# Nanobody variants against a Bacteroidota DUF4174 domain-containing protein

Target, a DUF4174 domain-containing protein from Bacteroidota: MKKIALILLTALSISANAQTKQSNMKEQKNYTIMLLMNATAKWLSLNRAERSAFFEKEVIPIFSKVGENTKINLYDSEYFHSSVSDFMIINTTHLDEYELIIELLRDTKIYGAPYFDIKDIIIGQENLFESFNEKFKSFN

Starting nanobody (VHH), numbered sequentially along the chain: QLQLVESGGGLVQAGGSMRLSCAASGSISGYSIGWHRQAPGKQRELVAAILDDSTYYDDSVKGRFTISRDNTKNTVYLQMNSLKVEDTAVYYCARVSKGELQKSYWGQGTQVTVSS

Here is the predicted structure of the unmutated complex.
Amino acid sequence: MKKIALILLTALSISANAQTKQSNMKEQKNYTIMLLMNATAKWLSLNRAERSAFFEKEVIPIFSKVGENTKINLYDSEYFHSSVSDFMIINTTHLDEYELIIELLRDTKIYGAPYFDIKDIIIGQENLFESFNEKFKSFN
Amino acid sequence: QLQLVESGGGLVQAGGSMRLSCAASGSISGYSIGWHRQAPGKQRELVAAILDDSTYYDDSVKGRFTISRDNTKNTVYLQMNSLKVEDTAVYYCARVSKGELQKSYWGQGTQVTVSS
Repeated sequence: MKKIALILLTALSISANAQTKQSNMKEQKNYTIMLLMNATAKWLSLNRAERSAFFEKEVIPIFSKVGENTKINLYDSEYFHSSVSDFMIINTTHLDEYELIIELLRDTKIYGAPYFDIKDIIIGQENLFESFNEKFKSFN
Repeated sequence: QLQLVESGGGLVQAGGSMRLSCAASGSISGYSIGWHRQAPGKQRELVAAILDDSTYYDDSVKGRFTISRDNTKNTVYLQMNSLKVEDTAVYYCARVSKGELQKSYWGQGTQVTVSS
């Protein structure tokens, strides 16, 4: 009785986990956002410790509000591009976490001084063509 | 991986001086190292930071605190002069990386108590 019930419970749990994992993989959208920025004269007037202090006090707490669903990387590009000094790559399965980051950043001197001009925002998803082909099969 | 160890805290009378040390287990050259403090019931706040020859000070400590470094010892110092009761807090040393913003290293803290 207990061994049979345990086997059935284990089998149901395994089957439910497999369906949930497959469903999550098919329905989870991974977004890549590129935020292209250019440092302003106000930012450039800060010394290096002041720039570091600003990031630590105002920016990092905002990034810490998102969980493991969102990864944020910052890149220097001033040596490589004349009008984009920095860019941010945000990878997320949760667009509301991206929206939260932007909303909070707008309250900082990044936007308010401004320290950076936002030059462009590019949002994309990997392999949309392949995802469409799978969904096309189910429509037919 | 990087360890930061604070030392030098203790009890001091108002108007006195104290020097805190932050010993790093690795190189501090090219990194911003900051001193933070957290008073009872308050949020942690950045007090001073140093990146190579550049320094930052919070307005509440300008002219009283001096941050410095010794790269040969991988150590950052905070000289605290003209101490006030309001300076009473646990002081933490931290390294924060711009490149990978989720990477930061914090010490365990050292208590500074300023008595009147």

Every structure and effect described here comes from computational prediction rather than measurement.

## p.Val96Thr

Versus the baseline, which is the best design so far and here the starting nanobody, p.Val96Thr is predicted to bind about equally well. Val96, in the binder's CDR3, rests against target Glu56. Threonine has a similar shape, with a hydroxyl in place of one methyl, and only grazes target Ser52 and Glu56. The looser contact seems to cost little, and the baseline keeps valine.

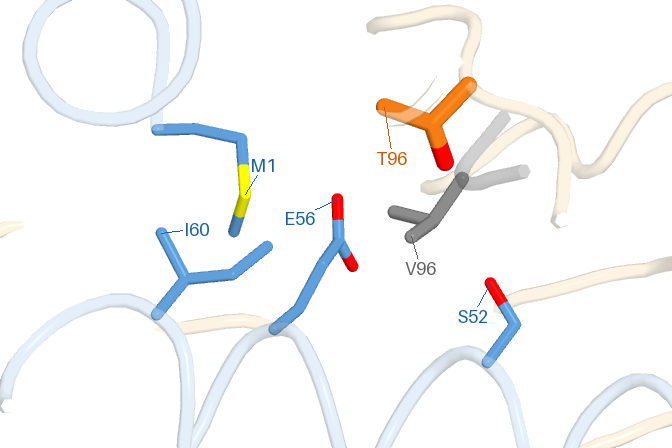
The p.Val96Thr site, with the old side chain in gray, the new one in orange and target residues including Ser52, Glu56 and Ile60 in blue. In every panel, a dashed line is a polar contact in that particular model; the text counts only contacts that most of the models share.

## p.Ser32Lys

Checked in silico, p.Ser32Lys looks like a large downgrade. Ser32 in CDR1 forms a hydrogen bond with target Ser52, whereas the lysine design has no reliably predicted placement on the target. A long, charged side chain may not fit where a small hydroxyl meets the target helix. Serine stays.

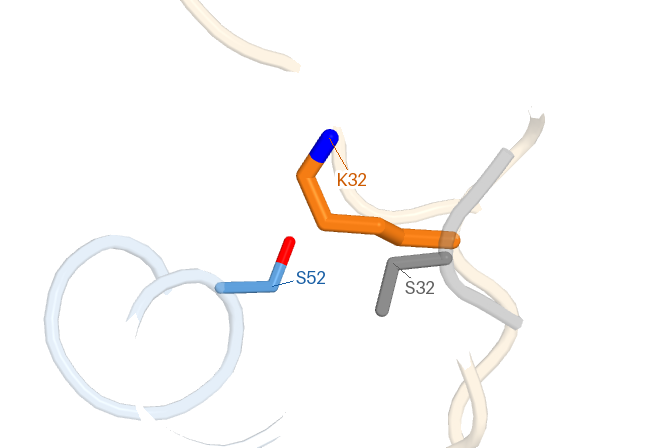
The p.Ser32Lys design laid onto the baseline pose, beside target Ser52.

## p.Ser54Thr

The predicted binding outcome for p.Ser54Thr, compared with the baseline, is a gain. Ser54 in CDR2 lies against target Asn47, Arg48 and Ala49. Threonine keeps the Asn47 packing and makes a hydrogen bond to the backbone of Ala49, near the start of a helix. Its extra methyl may hold the hydroxyl in a suitable orientation for that bond. Thr54 is carried forward.

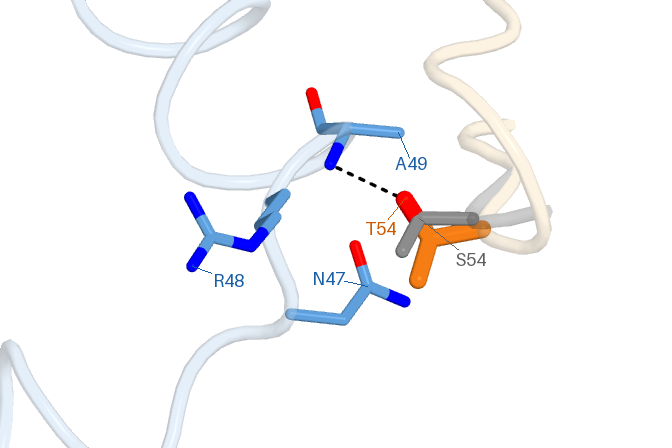
The p.Ser54Thr site with target Asn47, Arg48 and Ala49.

## p.Lys103Ala

The p.Lys103Ala design is expected to be a far worse binder than the baseline. Lys103 in CDR3 has no consistent contact with the target, yet with alanine there the complex cannot be modelled with confidence. The contacts do not explain this, though an effect on the shape of the loop is possible. Lysine is retained.

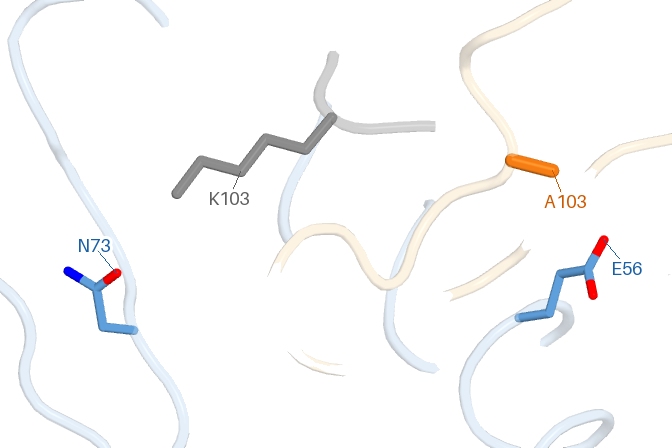
The p.Lys103Ala design laid onto the baseline pose, with target Glu56 and Asn73.

## p.Tyr56Arg

Versus the baseline, p.Tyr56Arg is predicted to bind far worse. Tyr56 in CDR2 lays its ring against target Ala49, Glu50, Ala53 and Lys57, and also hydrogen-bonds to Lys57. The arginine design yields no dependable binding arrangement. A flexible, charged chain is probably a poor substitute for a flat ring over the two alanines, and the edit is dropped.

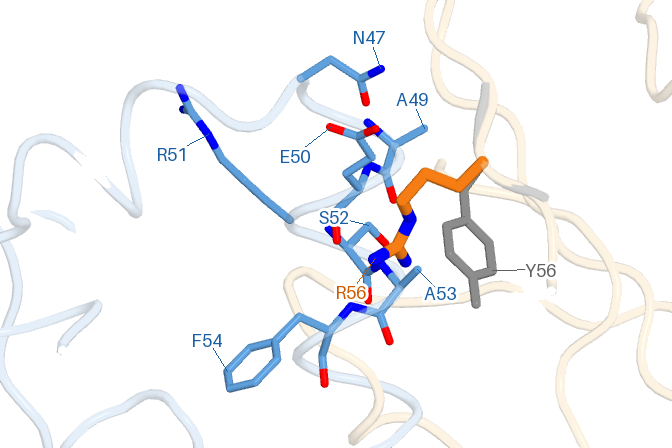
The p.Tyr56Arg design laid onto the baseline pose, with target residues including Ala49, Glu50 and Ala53.

## p.Tyr56Ser

In silico, p.Tyr56Ser looks like a severe downgrade. The tyrosine's packing and its hydrogen bond to target Lys57 give way to an uncertain complex. Serine still offers a hydroxyl, but it is probably too short to reach Lys57 or to cover the helix surface beneath the ring. The binder keeps Tyr56.

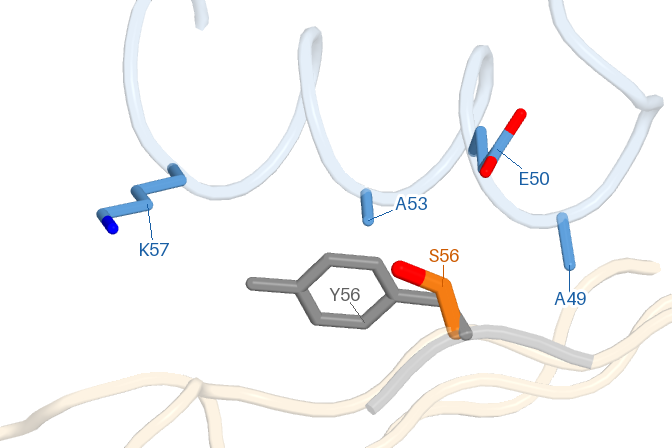
The p.Tyr56Ser site with target Ala49, Glu50, Ala53 and Lys57.

## p.Val96Thr

The computed binding outcome for p.Val96Thr, now on the baseline carrying Thr54, is a wash. Valine packs against target Glu56, and threonine only brushes it. As before, the position seems to tolerate a small branched side chain with or without a hydroxyl. Valine remains.

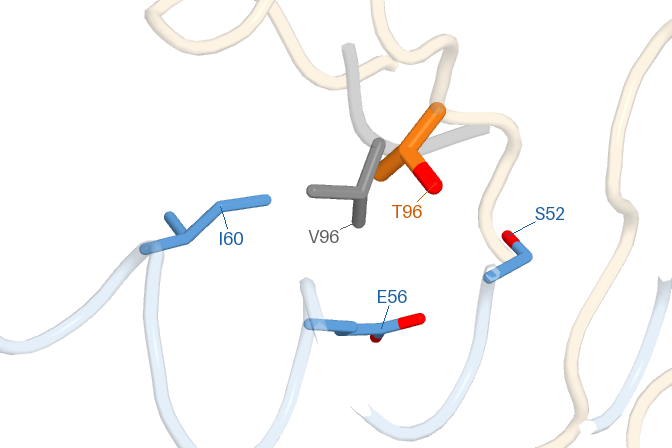
The p.Val96Thr site with target Ser52, Glu56 and Ile60.

## p.Thr55Ala

The p.Thr55Ala design is modelled as a much poorer binder than the baseline. Thr55 in CDR2 hydrogen-bonds through its backbone to target Asn47, and the alanine design cannot be placed reliably. Alanine has the same backbone groups, so that contact alone does not account for the loss. The threonine side chain may help shape the loop, and it stays.

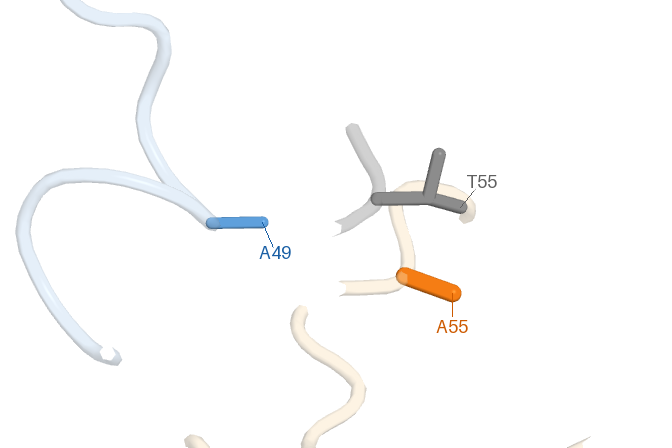
The p.Thr55Ala site with target Ala49.

## p.Gly99Tyr

Versus the baseline, p.Gly99Tyr is predicted to bind better. Gly99 in CDR3 has no side chain and only skims target Leu74. Tyrosine reaches target Asp76 on a strand, packing against it and forming a hydrogen bond. A phenolic hydroxyl is a good donor to a carboxylate, which plausibly explains the gain. Tyr99 joins Thr54 in the baseline.

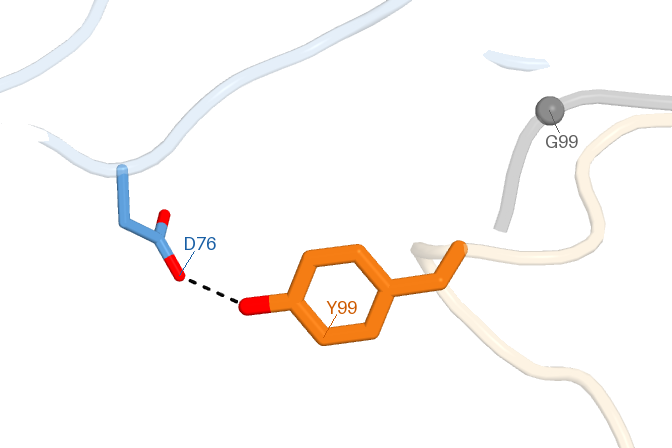
The p.Gly99Tyr site with target Asp76, the earlier binder laid onto the new pose.

## p.Ser32Thr

Checked in silico, p.Ser32Thr looks like a downgrade. Threonine preserves serine's hydrogen bond to target Ser52 and adds packing against the same residue, so the contacts give no clear reason for the loss. Together with the lysine result, this suggests that binder position 32 has little room for anything larger than serine. The edit is not kept.

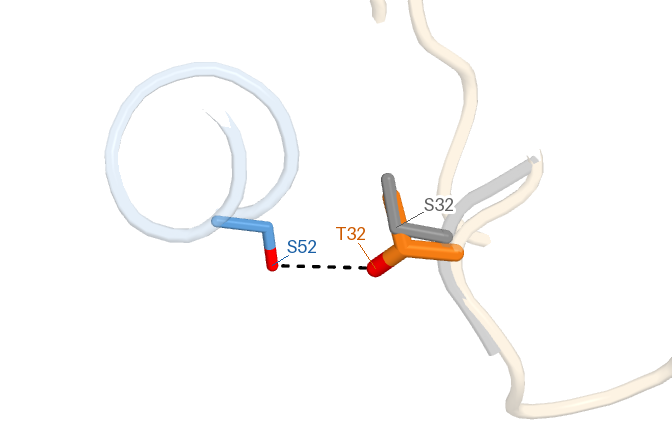
The p.Ser32Thr site with target Ser52.

## p.Tyr56Glu

The predicted binding outcome for p.Tyr56Glu, set against the baseline, is a large loss. Tyrosine covers target Ala49, Glu50 and Ala53 and bonds to Lys57, while the glutamate design has no trustworthy pose. Glutamate could in principle pair with Lys57, but it would also bring negative charge near Glu50. Like arginine and serine it lacks the ring, which is the likelier common cause. Tyrosine stays.

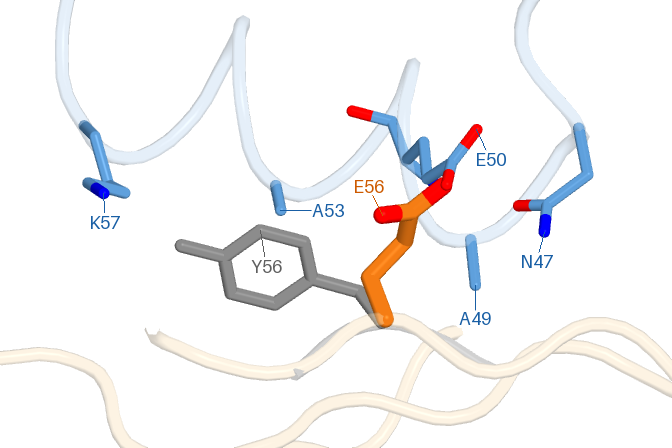
The p.Tyr56Glu design laid onto the baseline pose, with target Asn47, Ala49, Glu50, Ala53 and Lys57.

## p.Thr54Arg

The p.Thr54Arg design is expected to be a far weaker binder than the baseline. Binder Thr54 sits against target Asn47 and bonds to the Ala49 backbone, but with arginine the nanobody's position becomes uncertain. This spot appears to suit a short side chain with a hydroxyl. Arginine may crowd it and be repelled by target Arg48. Threonine is retained.

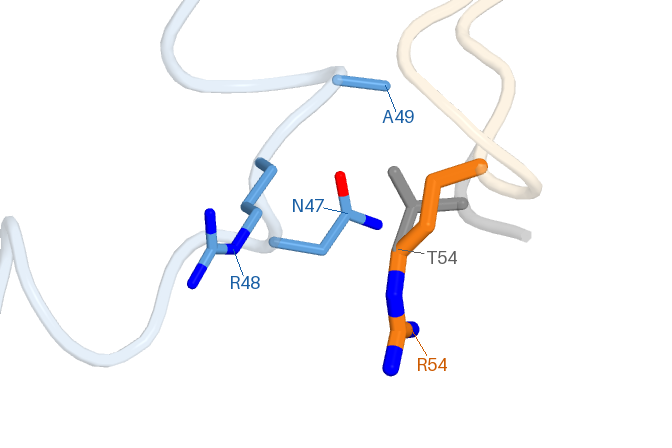
The p.Thr54Arg site with target Asn47, Arg48 and Ala49.

## p.Val96Lys

Versus the baseline, p.Val96Lys is predicted to bind worse. Lysine packs against target Glu56 as valine does, and adds a salt bridge to it. Elsewhere in CDR3, however, Lys98 loses its packing against target Phe55, and Tyr99 loses its hydrogen bond to target Asp76. Accommodating the longer side chain may shift the loop, costing more than the new charge pair returns. The baseline keeps valine.

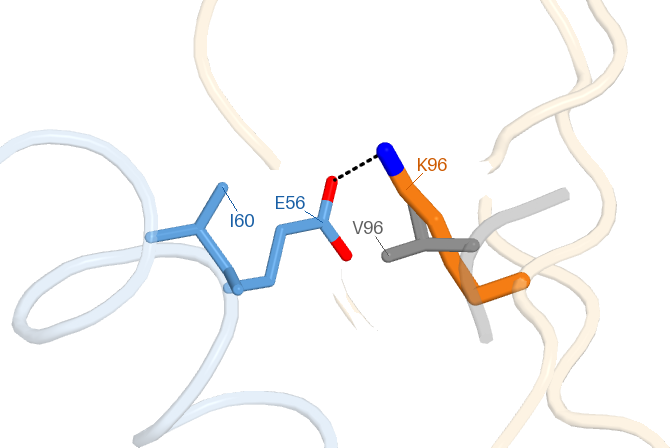
The p.Val96Lys site with target Glu56 and Ile60.

## p.Tyr99Phe

In silico, p.Tyr99Phe looks like a step down. The edit removes only the hydroxyl of binder Tyr99, and with it the hydrogen bond to target Asp76. The remaining ring makes just glancing contact with target Asn73, Leu74 and Asp76. This points to the hydroxyl as an important part of what tyrosine contributes, perhaps by anchoring the ring. Tyrosine remains.

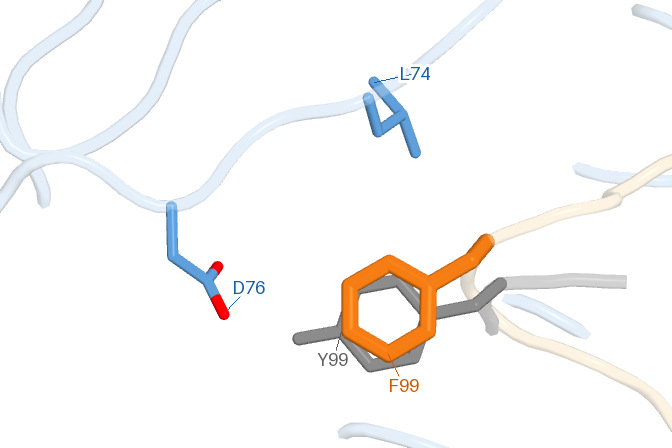
The p.Tyr99Phe site with target Leu74 and Asp76.

## p.Tyr56Thr

The computed binding outcome for p.Tyr56Thr, relative to the baseline, is a heavy loss. No convincing complex emerges once threonine replaces the ring that spans target Ala49, Glu50 and Ala53 and the hydroxyl that reaches Lys57. Positive, negative and small polar replacements all fare alike, suggesting that tyrosine's shape and reach are what matter. The edit is dropped.

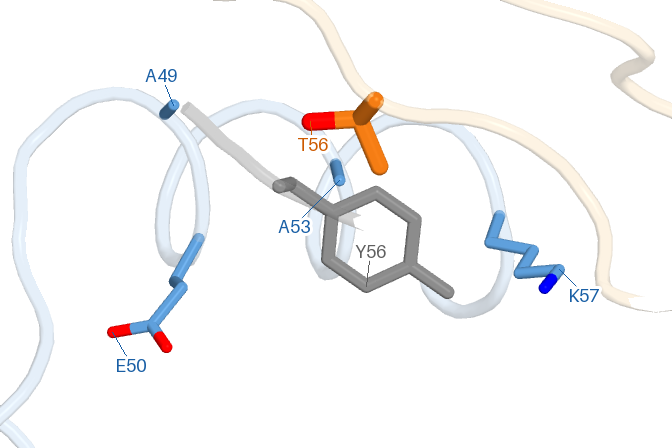
The p.Tyr56Thr site with target Ala49, Glu50, Ala53 and Lys57.

## p.Ser104Ile

The p.Ser104Ile design is modelled as a better binder than the baseline. Ser104 in CDR3 has no lasting target contact, whereas isoleucine packs against target Ile60, pairing two hydrophobic side chains. Binder framework residues His36 and Leu46 also gain packing against target Glu56, and binder Gln102 gains a hydrogen bond to the backbone of target Phe63. The new contact may seat the nanobody more closely along the helix. Ile104 is kept.

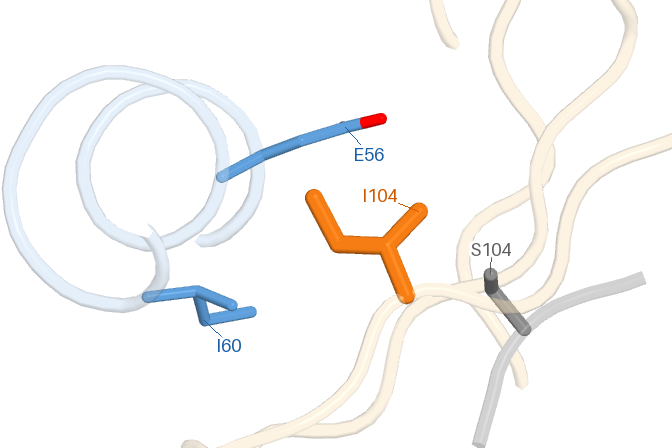
The p.Ser104Ile site with target Glu56 and Ile60.

## The resulting design

The best design overall is p.Ser54Thr + p.Gly99Tyr + p.Ser104Ile. It is predicted to bind far better than the starting nanobody, and its interface is modelled with confidence.

Final sequence: QLQLVESGGGLVQAGGSMRLSCAASGSISGYSIGWHRQAPGKQRELVAAILDDTTYYDDSVKGRFTISRDNTKNTVYLQMNSLKVEDTAVYYCARVSKYELQKIYWGQGTQVTVSS

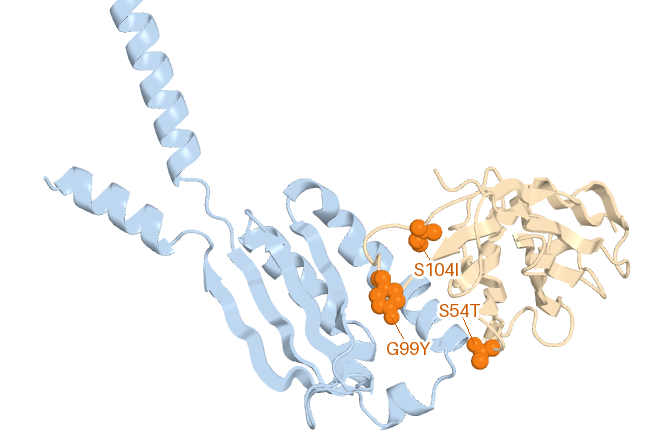
The whole final complex, with the target in pale blue, the binder in pale orange and the side chains that differ from the start as orange spheres.

## What this target wants from a binder

Along target Asn47 to Lys57, the predictions favor a closely fitted CDR2. Binder position 56 wants tyrosine to cover the helix and reach target Lys57, although no other aromatic residue is tested there. Position 54 does best with threonine bonding to the target backbone, and position 55 strongly prefers threonine to alanine. In CDR1, position 32 favors a small serine facing target Ser52.

In CDR3, the predictions favor tyrosine at 99, with its hydroxyl on target Asp76, and hydrophobic isoleucine at 104 against target Ile60. Position 96 accepts either valine or threonine.

Other binder residues contribute to the modelled interface but are never varied, so their preferences are unknown. Asp52 and Lys98 form salt bridges with target Arg48 and Asp76 respectively, while His36, Leu46 and Leu51 line the target's helical surface. Leu101 rests on target Phe63 and Leu74, and Gln102 bonds to the backbone of target Phe63, Thr70 and Ile72.

The predictions argue against long, positively charged side chains at binder positions 32, 54 and 96, against removing the ring at 56 or the hydroxyl at 99, and against trimming Lys103 to alanine merely because it lacks a target contact. They favor edits that add a well-matched contact while leaving the neighboring ones intact.